The binder covers a largely helical, leucine-rich surface of a MerR family transcriptional regulator from a Hyphomicrobiaceae bacterium. A loop borders this greasy patch, and polar side chains line its rim. The binder is a 63-residue miniprotein with three helices.

Target sequence: MADASADKNEVEVLEGARECTLEELCVACQVEADWVAELVEHGALEPVGGSRVEWRFRSLTFTSVAKAKRLQRDLGLNVPGIALALDLLEQIDALQIRLKTYENNVRIRRLPL

Starting binder: MSERELREILSEILRLAASGRPEEAREKLRAFLQANGQPDEEFEAAVRKVKAEFREELERLRQ

Predicted complex (target, then binder):
Amino acid sequence: MADASADKNEVEVLEGARECTLEELCVACQVEADWVAELVEHGALEPVGGSRVEWRFRSLTFTSVAKAKRLQRDLGLNVPGIALALDLLEQIDALQIRLKTYENNVRIRRLPL
Amino acid sequence: MSERELREILSEILRLAASGRPEEAREKLRAFLQANGQPDEEFEAAVRKVKAEFREELERLRQ
């Protein structure tokens, strides 16, 4: 049996769960709890719950953690830099989506909001 | 880096995206992050201020 897809299997293992705890997220993504907590403090991740013990993360969080890991690895960003990068990338994507929707429906010079 | 320089760079990135040039915006963001990848508390505050100003500008244009 080949295990070349171990990284993809981590996401697959939690695919059936609607939410996960901090511990489950850390195991699945192979990251440290303090690092995840720092991401939450800087607004890069937004779990439900008032404390680390109560935190519940949605399945989409795995995508954000994967992006954060790549940013740290490839660019050497600290957590504040990761949070900035994720926020700006989301704004770029959001503007692109709004422009596409606008062009498909009506040709107008103003952007919707 | 000064707040003014930061405003100019971030505004350029967002305006590129808003004008249908997202790949250019991403490339410029990548270059910016490579040069400024270790923001401190003062830098973070400047970024929050610039983002707030840009969001307000977008809202005025929607009117």

All structures and binding effects here are computed, not measured, and may be mistaken. Each variant is made from the current lead, the best design so far, and compared with it. Changes are always in the binder, and the starting design is the first lead.

Is Ala18 to Ile a neutral change as far as binding goes?

Prediction: No, it is detrimental. Ala18, on the first helix, only grazes the target's Leu95 and Leu99. A larger hydrophobic group might seem suited to those leucines, but the variant cannot be placed reliably on the target. The branched side chain may fit poorly here.

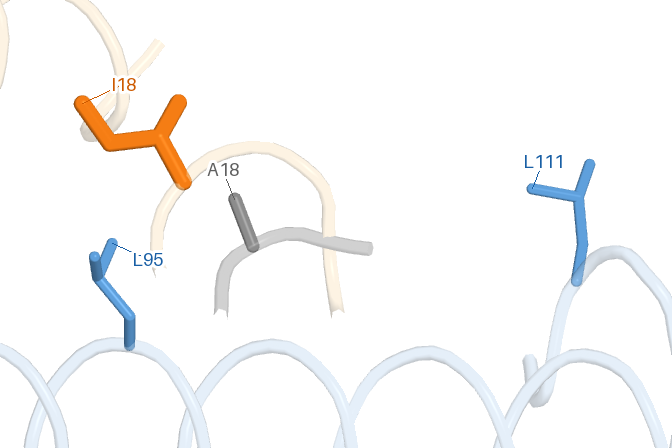
Ala18 to Ile near target Leu95 and Leu111, with the old side chain gray, the new one orange and target residues blue. Dashes in these pictures mark polar contacts in a single prediction; some don't hold up in repeat predictions, and the text doesn't count them.

Compared with the current lead, does the Ala25 to Leu variant bind better?

Prediction: No, binding declines. Ala25, on the second helix, rests against the target's Ile92. With leucine there, no dependable bound arrangement emerges, which suggests that the gap has room for a methyl group and little more.

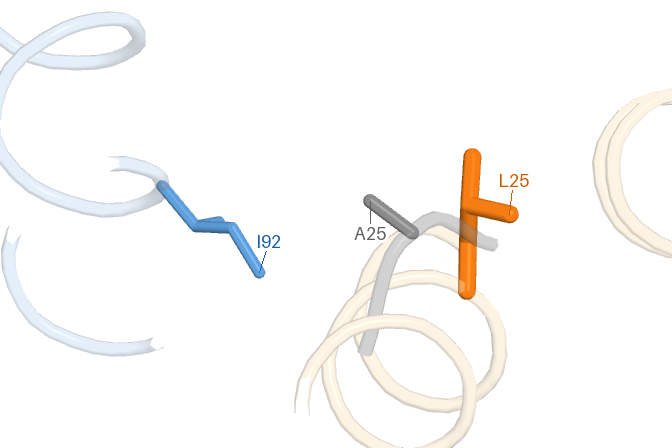
Ala25 to Leu beside target Ile92, overlaid on the earlier design's pose.

Is Gly20 to Trp a gain-of-affinity change?

Prediction: No, it reduces affinity. Gly20 lies in the loop between the first two helices, just brushing the target's Leu99. The tryptophan variant's position on the target is uncertain. Glycine allows backbone angles that other residues resist, so the turn itself may suffer.

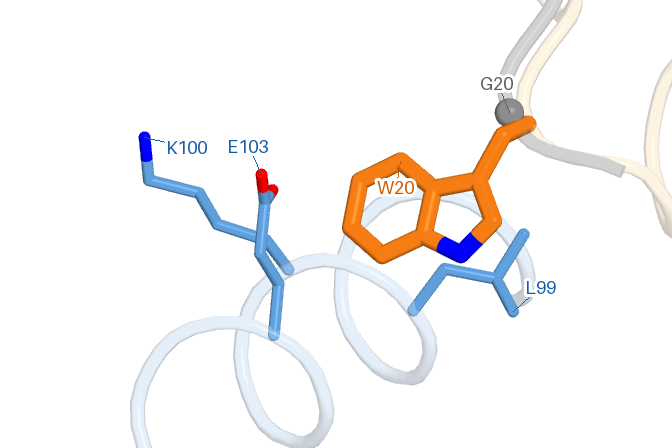
Gly20 to Trp with target Leu99, Lys100 and Glu103.

In what direction, if any, does Gln38 to Pro move binding?

Prediction: Downward. Gln38, in the binder's second loop, hydrogen-bonds to the backbone of target Gly76 and to Asn78, against which it also lies. Proline cannot donate a hydrogen bond and restricts the backbone, either of which could explain why no convincing complex forms.

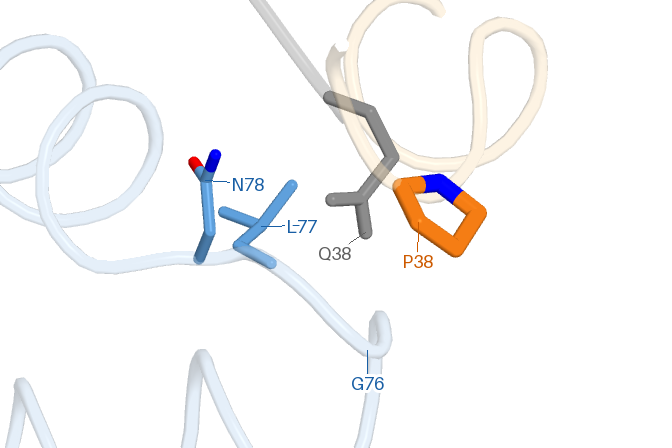
Gln38 to Pro with target Gly76, Leu77 and Asn78.

Relative to the current lead, do Leu10 to Val and Pro39 to Met together raise or lower binding?

Prediction: They most likely raise it, and this variant becomes the lead. Position 10, on the first helix, skims the target's Leu88 before and after. In the second loop, Pro39 lies against target Pro80 and Gly81, whereas Met39 meets Gly81, reaches Leu84 and forms a backbone hydrogen bond to Asn78. The new contacts point toward the methionine, though neither change is tested alone.

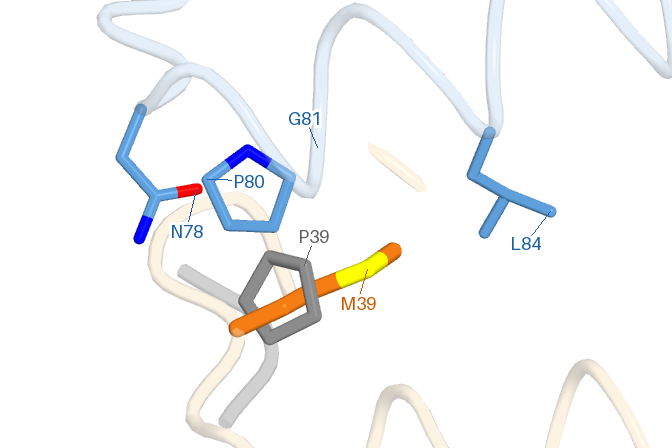
Pro39 to Met with target Asn78, Pro80, Gly81 and Leu84.

Is the pairing of Ala18 to Gly and Glu44 to Met affinity-enhancing, affinity-reducing or affinity-neutral?

Prediction: Affinity-reducing. Gly18 keeps alanine's faint contact with target Leu95 and Leu99, and Met44, on the third helix, leans on target Pro80 as glutamate does. These contacts do not explain the decline, although glycine's tendency to destabilize helices could contribute.

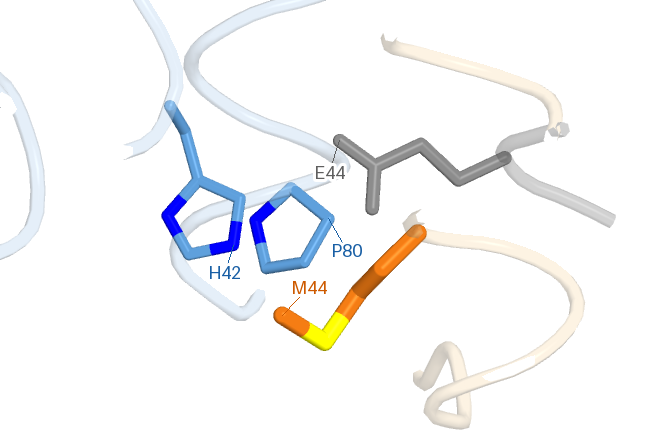
Glu44 to Met with target His42 and Pro80.

Taken together, are Val10 to Ala, Leu14 to Ala and Val47 to Lys neutral for binding?

Prediction: No, they are strongly detrimental. In the lead, Val10 lightly contacts target Leu88, Leu14 lightly contacts Gln91 and Leu95, and the third helix's Val47 sits against Leu84. The variant has no trustworthy placement. It trims hydrophobic bulk from the first helix and brings a charge toward a leucine, and either could be costly.

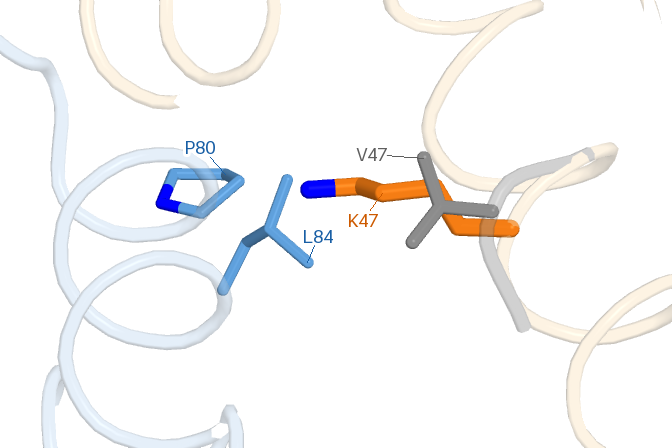
Val47 to Lys with target Pro80 and Leu84, overlaid on the earlier design's pose.

Does Ala25 to Leu improve binding when made in the current lead, which carries Val10 and Met39?

Prediction: No, binding declines sharply. Alanine again sits against the target's Ile92, and leucine again leaves the complex ill-defined. The same response in two backgrounds strengthens the inference that space here is tight.

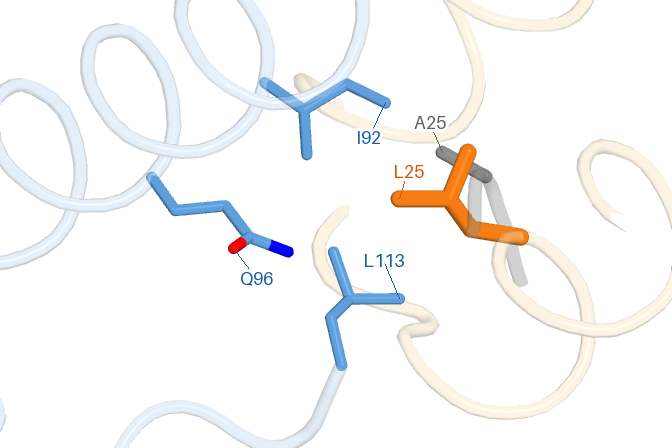
Ala25 to Leu with target Ile92, Gln96 and Leu113.

Do Ile13 to Val, Ala25 to Ser and Leu33 to Tyr add up to a gain of affinity?

Prediction: No, they reduce affinity. Val13 and Ser25 both stay against the target's Ile92. On the second helix, Tyr33 retains leucine's contacts with target Leu77 and Ala85 but gives up Leu75, and it hydrogen-bonds to the backbone of Gly81.

Elsewhere, binder Leu6, Leu14 and Met39 gain contact with target Leu84, Gln91 and Asn78 respectively, while Met39 leaves Leu84 and binder Gln38 loses its bond to Gly76. All three changes make side chains smaller or more polar on a greasy surface, which may cost more than the new bond returns.

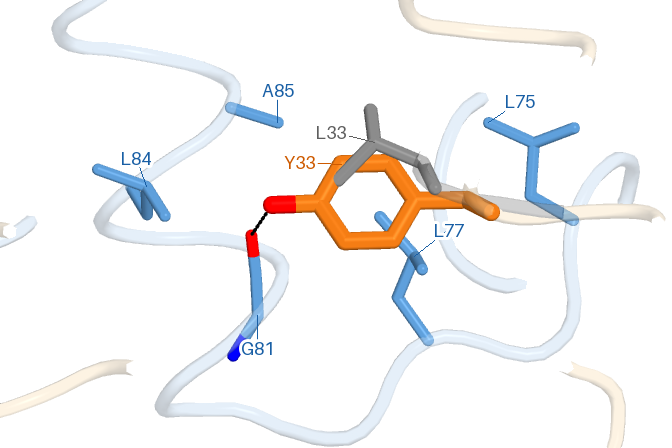
Leu33 to Tyr with target Leu75, Leu77, Gly81, Leu84 and Ala85.

Which way, if at all, do Ala25 to Tyr and Val47 to Trp move binding?

Prediction: Steeply downward. Large aromatic rings replace compact side chains that face the target's Ile92 and Leu84, and the binder finds no clear resting place. Crowding at position 25 would agree with the leucine variants, but the tryptophan's share is unknown.

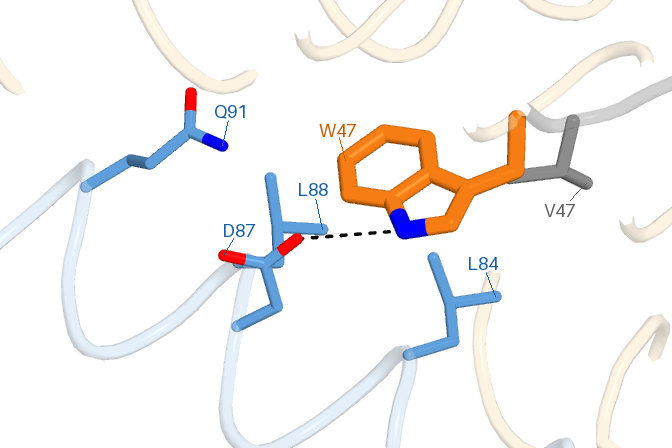
Val47 to Trp with target Leu84, Asp87, Leu88 and Gln91.

Would Ala18 to Glu, Arg26 to Tyr and Gln34 to Ala be expected to raise or lower binding?

Prediction: Lower it, and by a wide margin. The second helix's Arg26 lies along target Ile92, forms a salt bridge with Asp93 and hydrogen-bonds to Gln96. Tyrosine cannot supply that positive charge. The variant also shortens Gln34, which contacts target Leu75, and puts an acid near target Leu95 and Leu99. Its binding mode is unresolved, and the causes cannot be separated.

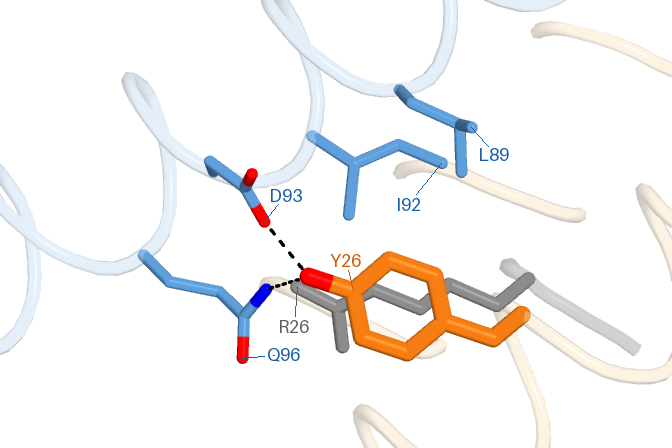
Arg26 to Tyr with target Leu89, Ile92, Asp93 and Gln96.

How should Arg26 to Tyr, Gln38 to Tyr and Met39 to Ser be classed together: affinity-enhancing, affinity-reducing or affinity-neutral?

Prediction: Strongly affinity-reducing. Besides removing the arginine that pairs with target Asp93, this variant replaces the glutamine bonded to target Gly76 and the methionine covering Gly81 and Leu84. No credible docking remains, plausibly because separate anchors are disturbed at once.

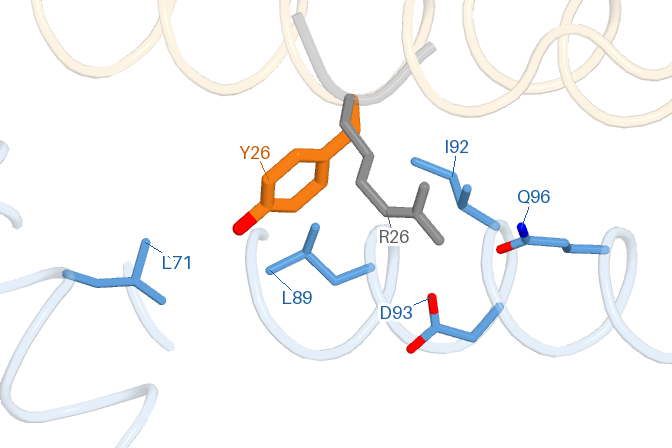
Arg26 to Tyr with target Leu71, Leu89, Ile92, Asp93 and Gln96, overlaid on the earlier design's pose.

As far as binding goes, is Val47 to Ser neutral?

Prediction: No, it is beneficial, and Ser47 is carried into the new lead. Serine preserves valine's contact with the target's Leu84. Binder Lys51 now also meets Leu84, while losing its salt bridge to target Asp87. These contacts do not clearly account for the gain, but a smaller side chain may let the third helix settle more comfortably. That would fit the poor showing of the variants containing Lys47 or Trp47.

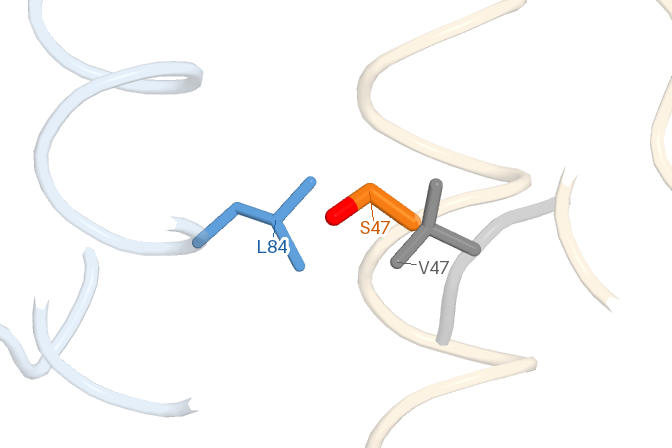
Val47 to Ser beside target Leu84.

Does a variant with Gly37 to Pro, Met39 to Leu and Glu44 to Val bind better than the current lead?

Prediction: Yes, binding improves, and all three changes pass into the lead. Gly37 only skirts the target stretch from Leu75 to Asn78, whereas Pro37 nestles against Leu77 and makes a backbone-to-backbone hydrogen bond with Asn78. Leu39 keeps methionine's backbone bond to Asn78 and its contacts with Gly81 and Leu84, though not Pro80. Val44 stays on target Pro80 but lacks glutamate's hydrogen bond to His42.

Meanwhile, binder Glu41 gains contact with target His42, binder Arg48 bonds to that histidine's backbone, and binder Gln38 settles against Asn78. Binder Arg26 and Lys51 lose touch with target Leu89 and Leu84 respectively, and binder Arg55 loses a salt bridge to Asp87. Proline may stiffen the loop in a useful shape, but the credit belongs to the combination.

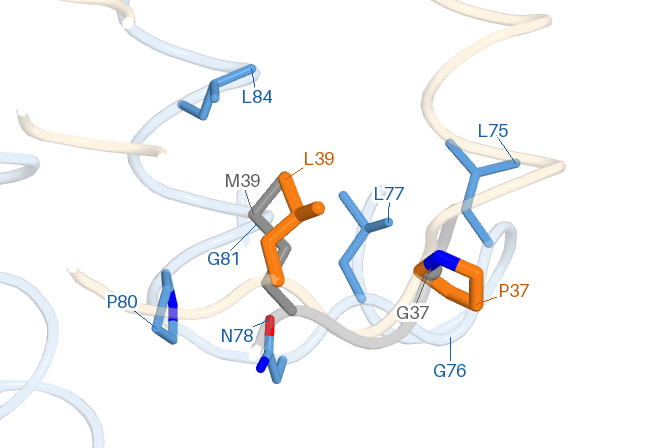
Met39 to Leu and Gly37 to Pro with target Leu75, Gly76, Leu77, Asn78, Pro80, Gly81 and Leu84.

Is Leu39 to Pro a gain-of-affinity change?

Prediction: No, it reduces affinity. Proline keeps the backbone hydrogen bond to target Asn78 and the contact with Gly81, but no longer reaches Leu84. Binder Pro37 also slips off target Leu77. Since the hydrogen bond survives, hydrophobic reach seems to matter at position 39, consistent with the earlier move from proline to methionine.

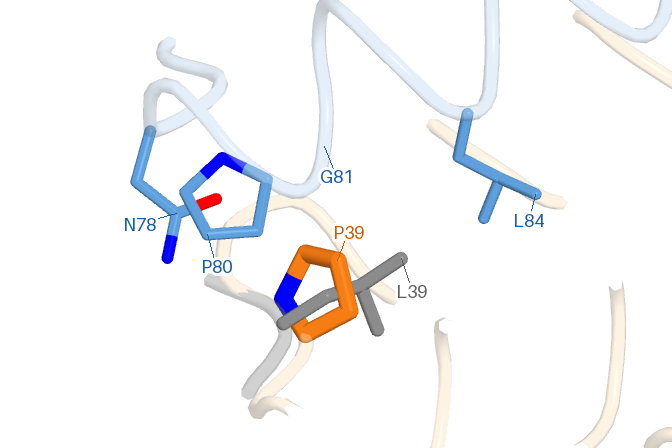
Leu39 to Pro with target Asn78, Pro80, Gly81 and Leu84.

In what direction, if any, does Leu39 to His shift binding?

Prediction: Far downward. Histidine has only a glancing contact with target Asn78, and leucine's backbone bond and contacts with Gly81 and Leu84 are gone. The third helix engages differently too: binder Phe43 meets target Pro80 and Leu84, and Lys51 meets Leu84, while Ser47 leaves it. Binder Glu41 stops resting on target His42, and Arg48 loses its bond there. A polar ring appears ill-suited to the spot that leucine fills.

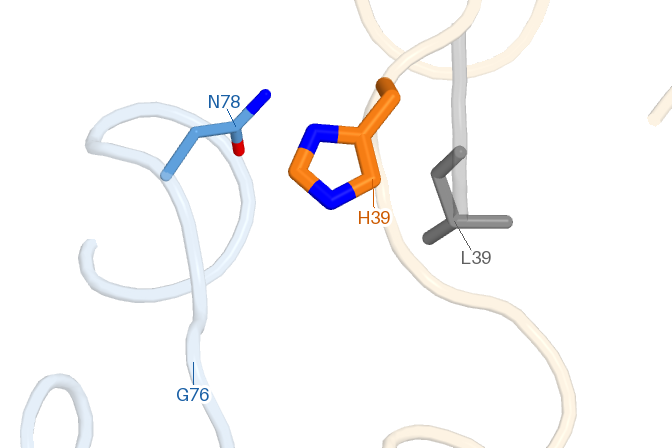
Leu39 to His with target Gly76 and Asn78, the old binder overlaid on the new pose.

Relative to the current lead, do Leu14 to Ala and Glu41 to Asp raise or lower binding?

Prediction: They most likely lower it, and greatly. Binder Leu14 lies against target Gln91. Binder Glu41, on the third helix, touches and hydrogen-bonds to target His42, despite sitting near the like charge of the target's own Glu41. Neither shorter replacement holds a lasting contact with the target, and binder Ser47 loses target Leu84. Reach probably matters at one or both positions.

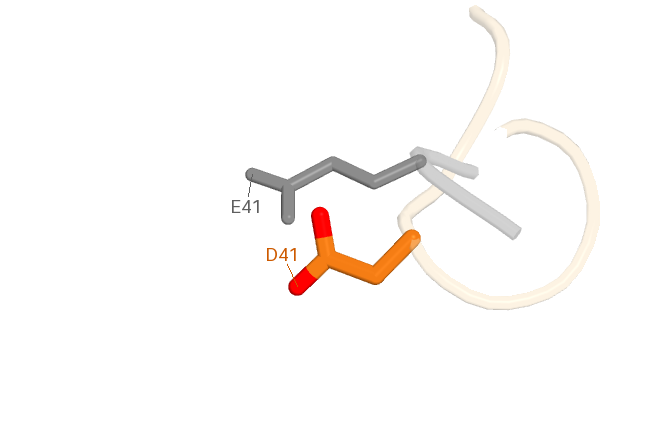
Glu41 to Asp, the old binder overlaid on the new pose, with no target residue close enough to be drawn.

The best design overall is the lead that combines Leu10 to Val, Gly37 to Pro, Pro39 to Leu (by way of Met), Glu44 to Val and Val47 to Ser. It is predicted to bind far better than the starting design, and its interface is modelled with confidence.

Final binder: MSERELREIVSEILRLAASGRPEEAREKLRAFLQANPQLDEEFVAASRKVKAEFREELERLRQ

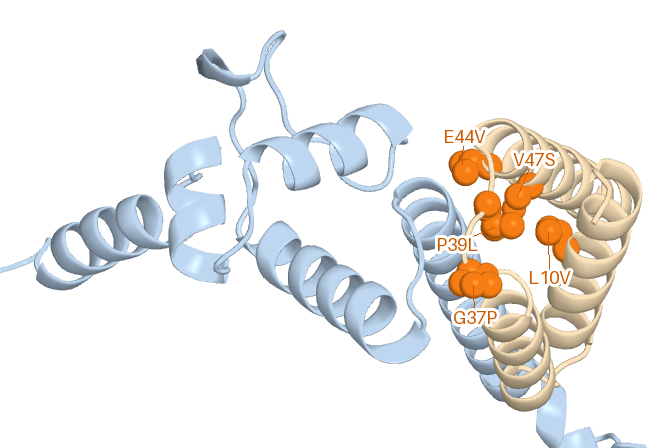
The whole final complex, with the target pale blue, the binder pale orange and side chains that differ from the start as orange spheres.

For this target, the predictions favor close-fitting hydrophobic side chains across the middle of the interface. Binder Ile13, Ala17 and Ala25 gather around target Ile92, Leu29 covers Leu88 and Leu89, and Leu33 covers Leu75, Leu77 and Ala85. Position 25 does best as alanine, and position 47 prefers small serine to valine beside target Leu84.

Along the target's loop, the favored binder residues are Pro37, a hydrogen-bonding Gln38, and leucine or methionine at 39, long enough to reach target Leu84. At the rim, the predictions support keeping binder Arg26 opposite Asp93 and Gln96, Glu41 and Arg48 beside His42, and Leu14 against Gln91, though none is tested alone. Binder Lys51 also pairs with target Asp87 in the final model.

The predictions argue against added bulk at binder positions 18, 20 and 25, proline at 38, and proline or histidine at 39. More tentatively, because the evidence comes from combined changes, they discourage large side chains at 47, tyrosine at 26 or 33, and shortening Leu14 or Glu41.